Student: The target is a DUF6894 family protein from Sphingomonas, possibly a single domain of it. Its sequence is MCRYFFHLVNDSSSIPDKEGQELANREAACAVARRTAGELIAHEVGAGRDIVHLTIMIDDEAGARVANLKAVANVVVSENPLVP

The starting minibinder is MEATADPIPVGAGGAYFIRLTVKTKNRTRSFLFRIQRSKKTGRFYADAFNLDDDGGEEDDEEIEDLLRELILRAENARDYDEIDRIFEEVVRR

A model of the two together, with the target as the first chain:
Amino acid sequence: MCRYFFHLVNDSSSIPDKEGQELANREAACAVARRTAGELIAHEVGAGRDIVHLTIMIDDEAGARVANLKAVANVVVSENPLVP
Amino acid sequence: MEATADPIPVGAGGAYFIRLTVKTKNRTRSFLFRIQRSKKTGRFYADAFNLDDDGGEEDDEEIEDLLRELILRAENARDYDEIDRIFEEVVRR
Repeated sequence: MCRYFFHLVNDSSSIPDKEGQELANREAACAVARRTAGELIAHEVGAGRDIVHLTIMIDDEAGARVANLKAVANVVVSENPLVP
Repeated sequence: MEATADPIPVGAGGAYFIRLTVKTKNRTRSFLFRIQRSKKTGRFYADAFNLDDDGGEEDDEEIEDLLRELILRAENARDYDEIDRIFEEVVRR
């Protein structure tokens, strides 16, 4: 078990994870980050946001960056170009 | 100024997320609040993440005051139910 910190970042914002979470290993931390990003993106897209950019930077207790997950959604609604 | 607050059902992690959408006469802004409870002290950490990557430093004073109020009140809440009530109260105004 190690403690991992999940910092949320984009170009205009950065919120550090001050609590962290104890997880078995780096792979478990990546799985948590992937699920979190996916659930956040799904909610935002479902609420009508067309563009979502999220980065989760994963650090260990020593402050070492062990992973960086970037999740991007870009929704395009196209009109039907056919005209009778 | 109109606002909505939407708790986000995230199954993973030790954090609670609420999306705040704020509409003023000039613009609509979206913020993602992440709220965590400290295991050491039992107190909350709260912070707002700007979902709109195009003008965070140019937010209206009304919006900045609202974010500051929500962060302060959330960090002084006794439990997650009180956090929910704080956000519900603010959006009704």

Where does it sit?

Tutor: Across a target helix bearing Glu39, Leu40 and Glu44, and the neighbouring strands and loops, including Leu8 to Glu19. Every structure and binding outcome we discuss is computed, not measured.

Student: What happens with binder mutations Leu32 to Val, Ser38 to Asn, Lys39 to Asn and Asp53 to Phe?

Tutor: They are predicted to diminish binding. Asn39 adds a hydrogen bond to target Glu19, but Val32 scarcely reaches target Leu40, and Phe53 loses the bonds to target Ser12. Those losses may outweigh the gain.

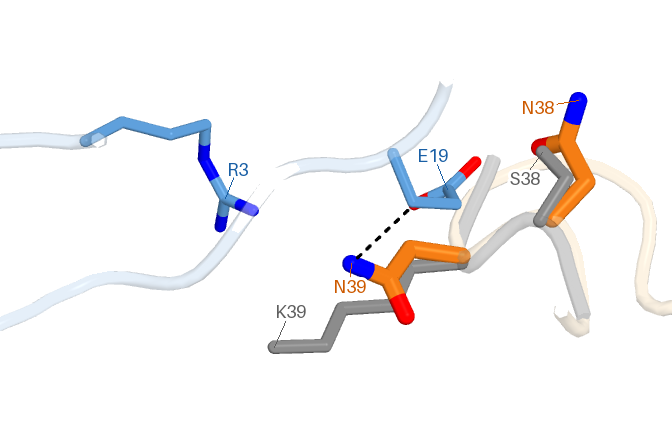
Lys39 to Asn and Ser38 to Asn near target Arg3 and Glu19, with old side chains gray, new ones orange and target residues blue. In every panel, a dashed line is a polar contact in that particular model; the discussion ignores those that don't recur across predictions.

Student: And Phe17 to Tyr, Gln36 to Glu, Ser38 to His and Leu51 to Ala?

Tutor: Predicted binding diminishes, so the start remains our working design. Tyr17 trades target Thr36 for Leu8, Glu36 loses a hydrogen bond to target Asp17, and binder Asp52 loses its salt bridge to target Arg49. No single cause is isolated.

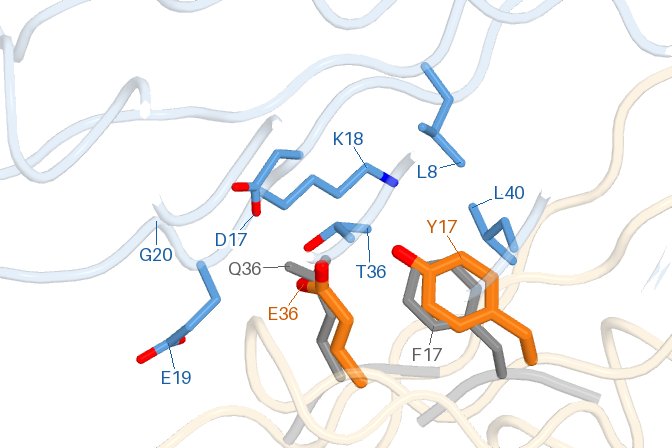
Gln36 to Glu and Phe17 to Tyr, with target Leu8, Asp17, Thr36 and Leu40.

Student: What about Asn50 to Arg with Asp53 to Asn?

Tutor: Predicted binding stays about level. Position 50 bonds to target Asn10 and Ser13 through its backbone, which arginine preserves. Asn53 gives up the bonds to target Ser12, suggesting they matter little.

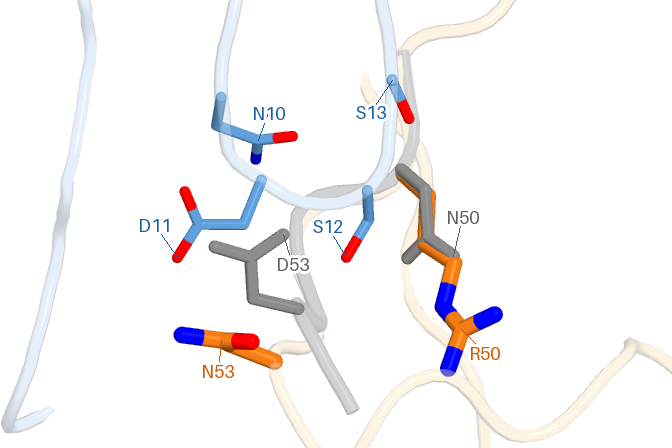
Asn50 to Arg and Asp53 to Asn beside target Asn10 through Ser13.

Student: Phe49 to Met with Asp54 to Glu?

Tutor: This mutant is predicted to boost binding and becomes the working design. Met49 keeps the ring's contacts with target Leu8, Val9, Asn10, Ser13 and Ile15, exchanging Leu54 for Ser14. A flexible nonpolar chain may fit these strands better. Glu54 makes no lasting contact, though it could contribute.

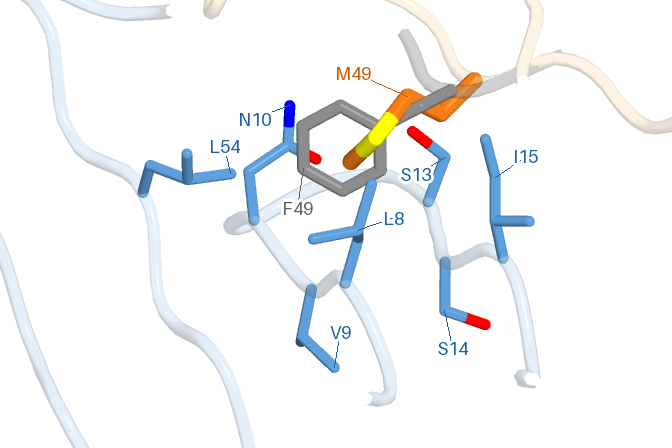
Phe49 to Met against target Leu8, Ser14, Ile15 and Leu54.

Student: How about Gly11 to Thr, Gly14 to Lys, Gln36 to Arg and Leu51 to Trp?

Tutor: Together they boost predicted binding, and all four carry forward. Trp51 reaches target Val52 and Leu54, beyond leucine's contacts, and hydrogen-bonds to target Glu44, as suits a broad ring with an NH group. Thr11 adds a bond to target Glu39, Lys14 rests against target Gln21, and Arg36 turns a hydrogen bond with target Asp17 into a salt bridge. The credit belongs to the set.

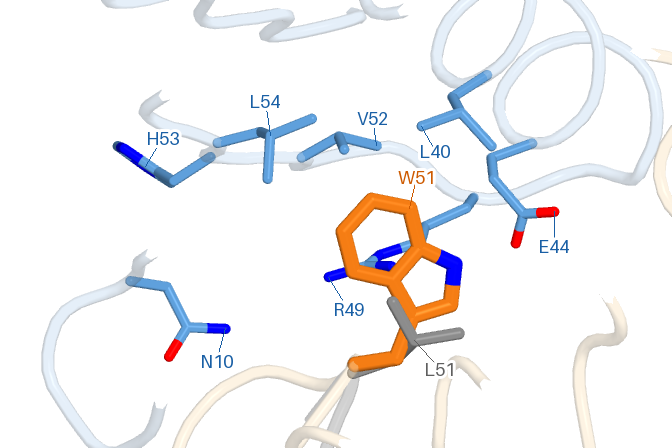
Leu51 to Trp among target Glu44, Arg49, Val52 and Leu54.

Student: From there, Arg36 to Asp, Asp53 to Pro, Glu54 to Gln and Asp81 to Glu?

Tutor: Little change in binding is predicted. Asp36 replaces the salt bridge with a like charge near target Asp17, so that bridge seems dispensable. The other positions have little or no target contact.

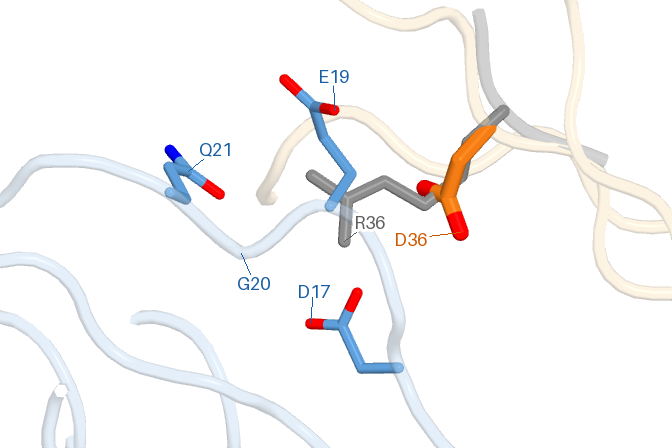
Arg36 to Asp near target Asp17, Glu19 and Gly20.

Student: Ser38 to Asn with Met49 to Asn?

Tutor: That is predicted to diminish binding sharply. Asn49 hydrogen-bonds to target Ser13 but leaves Leu8, Val9 and Asn10, while Asn38 loses a bond to target Glu19. A short polar group probably covers methionine's patch poorly.

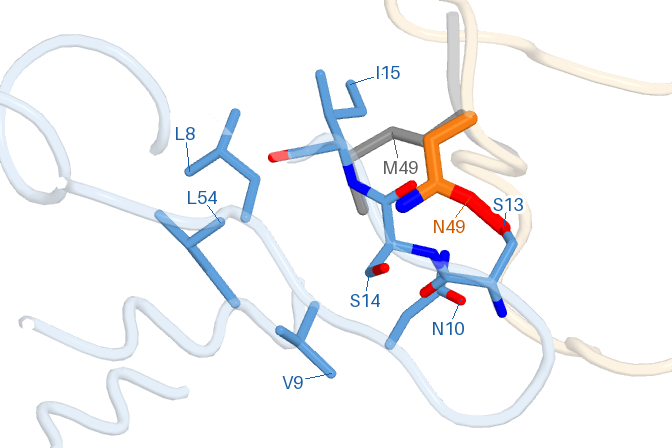
Met49 to Asn facing target Leu8, Val9, Ser13 and Ile15.

Student: And Met49 to Ser with Trp51 to Phe?

Tutor: Modelled binding diminishes greatly. Ser49 bonds to target Asn10 and Ser13 but packs only against Ile15, and Phe51 loses tryptophan's hold on target Glu44, Val52 and Leu54. New hydrogen bonds apparently cannot replace that packing.

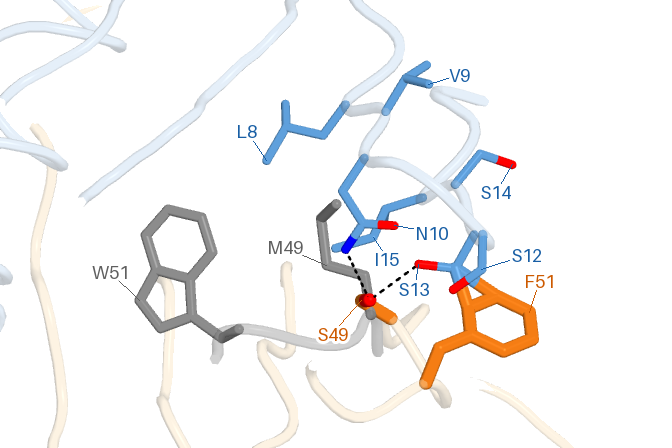
Met49 to Ser and Trp51 to Phe near target Asn10, Ser13 and Ile15.

Student: What do Thr11 to Arg and Arg36 to Leu do?

Tutor: They leave predicted binding much the same. Arg11 retains the backbone bond to target Glu39 without threonine's extra bond. Leu36 only grazes target Asp17, again suggesting the salt bridge is optional.

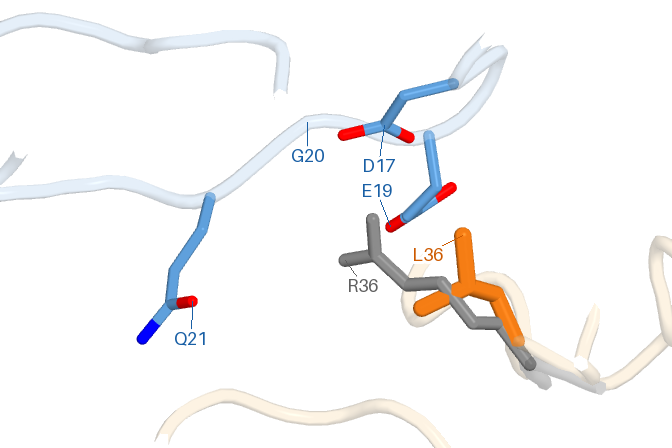
Arg36 to Leu beside target Asp17 and Glu19.

Student: Ala12 to Leu, Arg34 to Lys, Lys40 to Glu and Tyr45 to Val?

Tutor: Computed binding holds about steady. Lys34 loses arginine's bonds to the target backbone at Phe6, Ile15 and Pro16, and Val45 leaves target Lys18. Leu12 gains target Val32, but the contacts don't fully explain this tolerance.

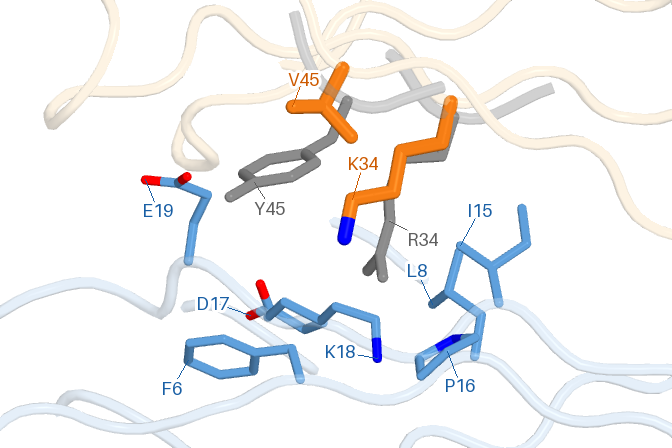
Arg34 to Lys and Tyr45 to Val, with target Phe6, Ile15, Pro16 and Lys18.

Student: Thr11 to Lys with Glu54 to Gln?

Tutor: Expected binding hardly moves. Lysine also keeps just the backbone bond to target Glu39, and position 54 still lacks a stable contact.

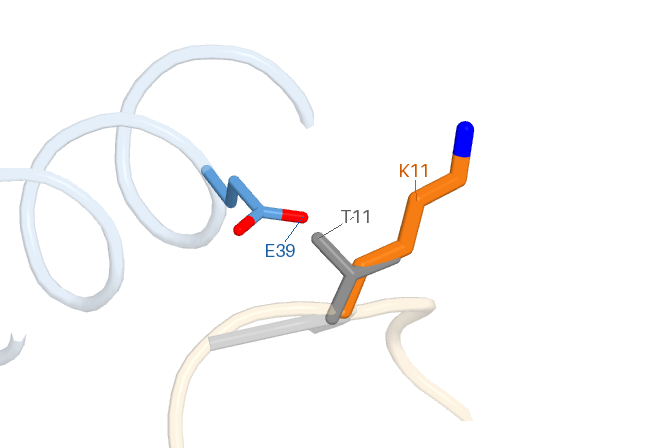
Thr11 to Lys beside target Glu39.

Student: What about Arg19 to Asn, Leu32 to Val, Lys39 to Phe and Ala48 to Gly?

Tutor: These are predicted to diminish binding substantially. Asn19 touches target His43 but loses the salt bridge to Glu44, a plausible cost that the accompanying mutations prevent us from isolating. Phe39's new packing against target Arg3 and Glu19 doesn't rescue the mutant.

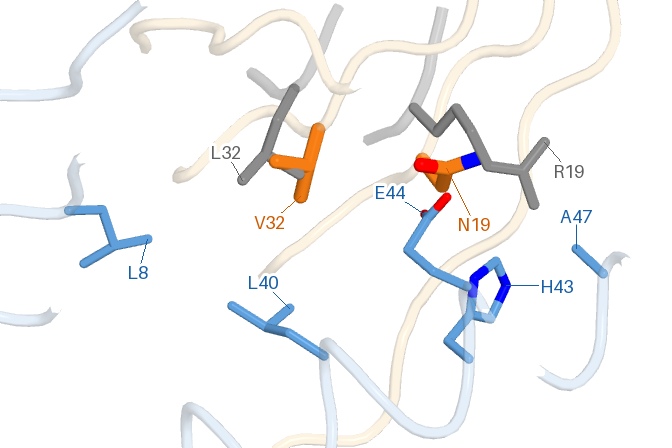
Arg19 to Asn and Leu32 to Val near target Leu40, His43 and Glu44.

Student: Arg36 to Asp with Tyr45 to Phe?

Tutor: Binding is predicted to stay similar. Asp36 is again tolerated near target Asp17, and Phe45 still lies against target Lys18, so the hydroxyl appears unnecessary.

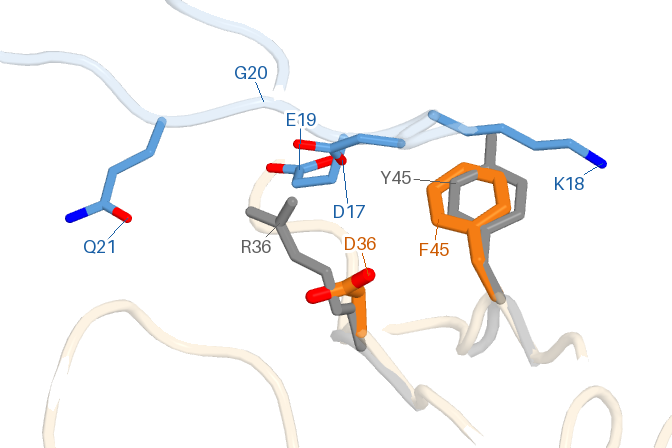
Arg36 to Asp and Tyr45 to Phe by target Asp17, Lys18 and Glu19.

Student: Lys39 to Glu with Asn50 to Arg?

Tutor: There is no appreciable shift in predicted binding. Glu39 exchanges a backbone bond to target Glu19 for a salt bridge with target Arg3. Arg50 loses the bond to target Ser12 but keeps its backbone pairing.

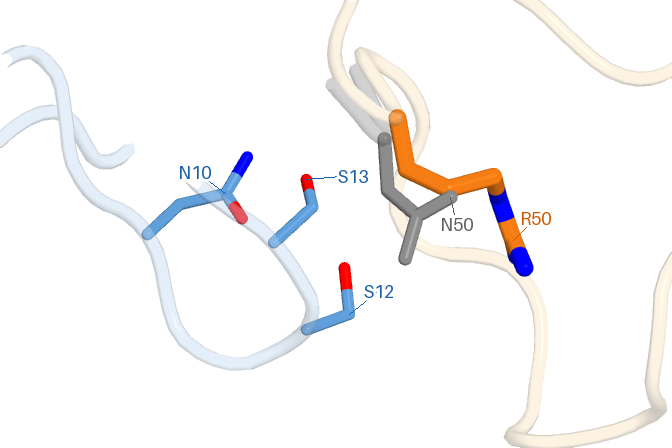
Asn50 to Arg alongside target Asn10, Ser12 and Ser13.

Student: And Ile8 to Asn, Gly13 to Ser, Arg19 to Lys and Asn50 to Gln?

Tutor: Predicted binding diminishes steeply. Lys19 keeps the salt bridge to target Glu44, and Gln50 keeps the same backbone bonds as the tolerated arginine. Suspicion therefore falls on polar Asn8, which loses isoleucine's contact with target Leu40, though the others may contribute.

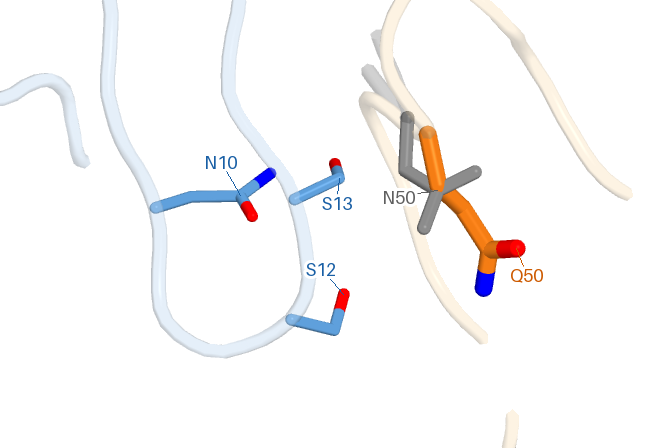
Asn50 to Gln alongside target Asn10, Ser12 and Ser13.

Student: Arg19 to Lys, Leu32 to Arg, Arg34 to Ile and Arg36 to Met?

Tutor: This combination is predicted to diminish binding severely. Its placement on the target is too uncertain to read contacts from. A charge at position 32, previously near nonpolar target Leu8, Ile15 and Leu40, might be costly, but that is conjecture.

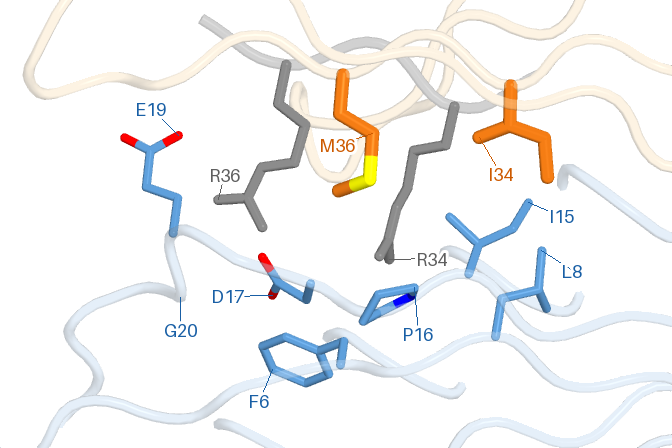
Arg34 to Ile and Arg36 to Met, with target Phe6, Ile15 and Asp17.

Student: Ile8 to Leu with Ala12 to Ser?

Tutor: Modelled binding is essentially unchanged. Leucine preserves the packing against target Leu40 and His43, consistent with a nonpolar preference. Binder Ser12 swaps a backbone bond to target Glu39 for bonds to target Thr36.

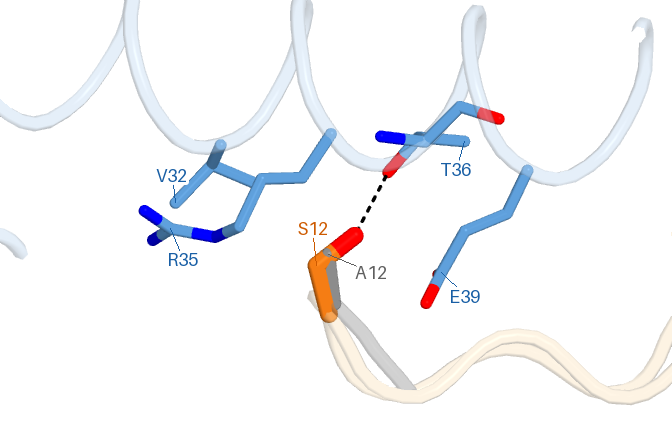
Ala12 to Ser near target Arg35, Thr36 and Glu39.

Student: Asp47 to Glu with Met49 to Tyr?

Tutor: The pair is predicted to diminish binding markedly. Glu47 still touches target Ile15. Tyr49 bonds to the backbone of target Val9 and reaches Leu54, but leaves Ser13 and Ser14. Its rigid, polar-tipped ring may fit poorly, although Glu47 could share the blame.

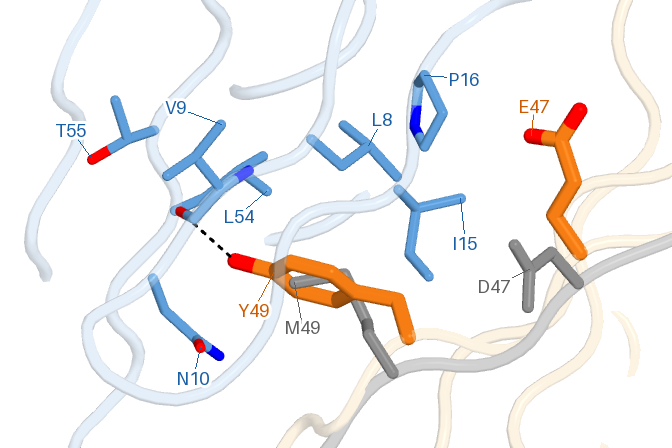
Met49 to Tyr and Asp47 to Glu against target Val9, Ile15 and Leu54.

Student: Which design comes out best?

Tutor: The working design carrying Gly11 to Thr, Gly14 to Lys, Gln36 to Arg, Phe49 to Met, Leu51 to Trp and Asp54 to Glu. It is predicted to bind far better than the start, with a confidently modelled interface. Its sequence is MEATADPIPVTAGKAYFIRLTVKTKNRTRSFLFRIRRSKKTGRFYADAMNWDDEGGEEDDEEIEDLLRELILRAENARDYDEIDRIFEEVVRR

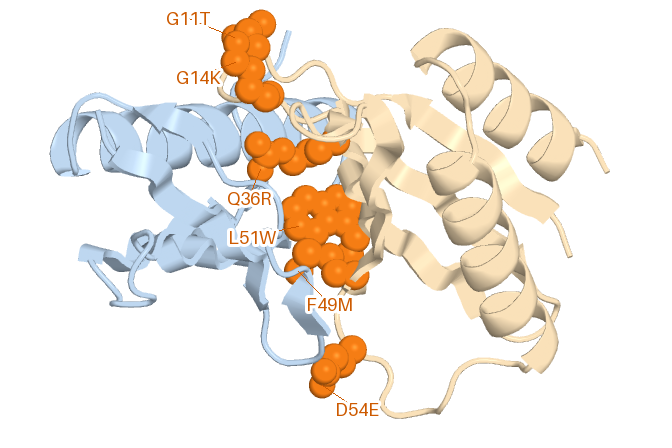
The whole complex, with the target pale blue, the binder pale orange and side chains that differ from the start as orange spheres.

Student: So what does this target want from a binder?

Tutor: The predictions favor flexible, nonpolar methionine at binder position 49, over target Leu8 and Ile15, and tryptophan at 51, against target Glu44, Val52 and Leu54. They also point to a nonpolar residue at 8 for target Leu40 and a positive one at 19 for target Glu44. Binder positions 11 and 50 bond through their backbones and tolerate substitution, while 36 accepts either charge. Since mutations came in groups, these are inferences, but the predictions argue against polar residues at 8 or 49, shrinking 51, removing the charge at 19 or adding one at 32.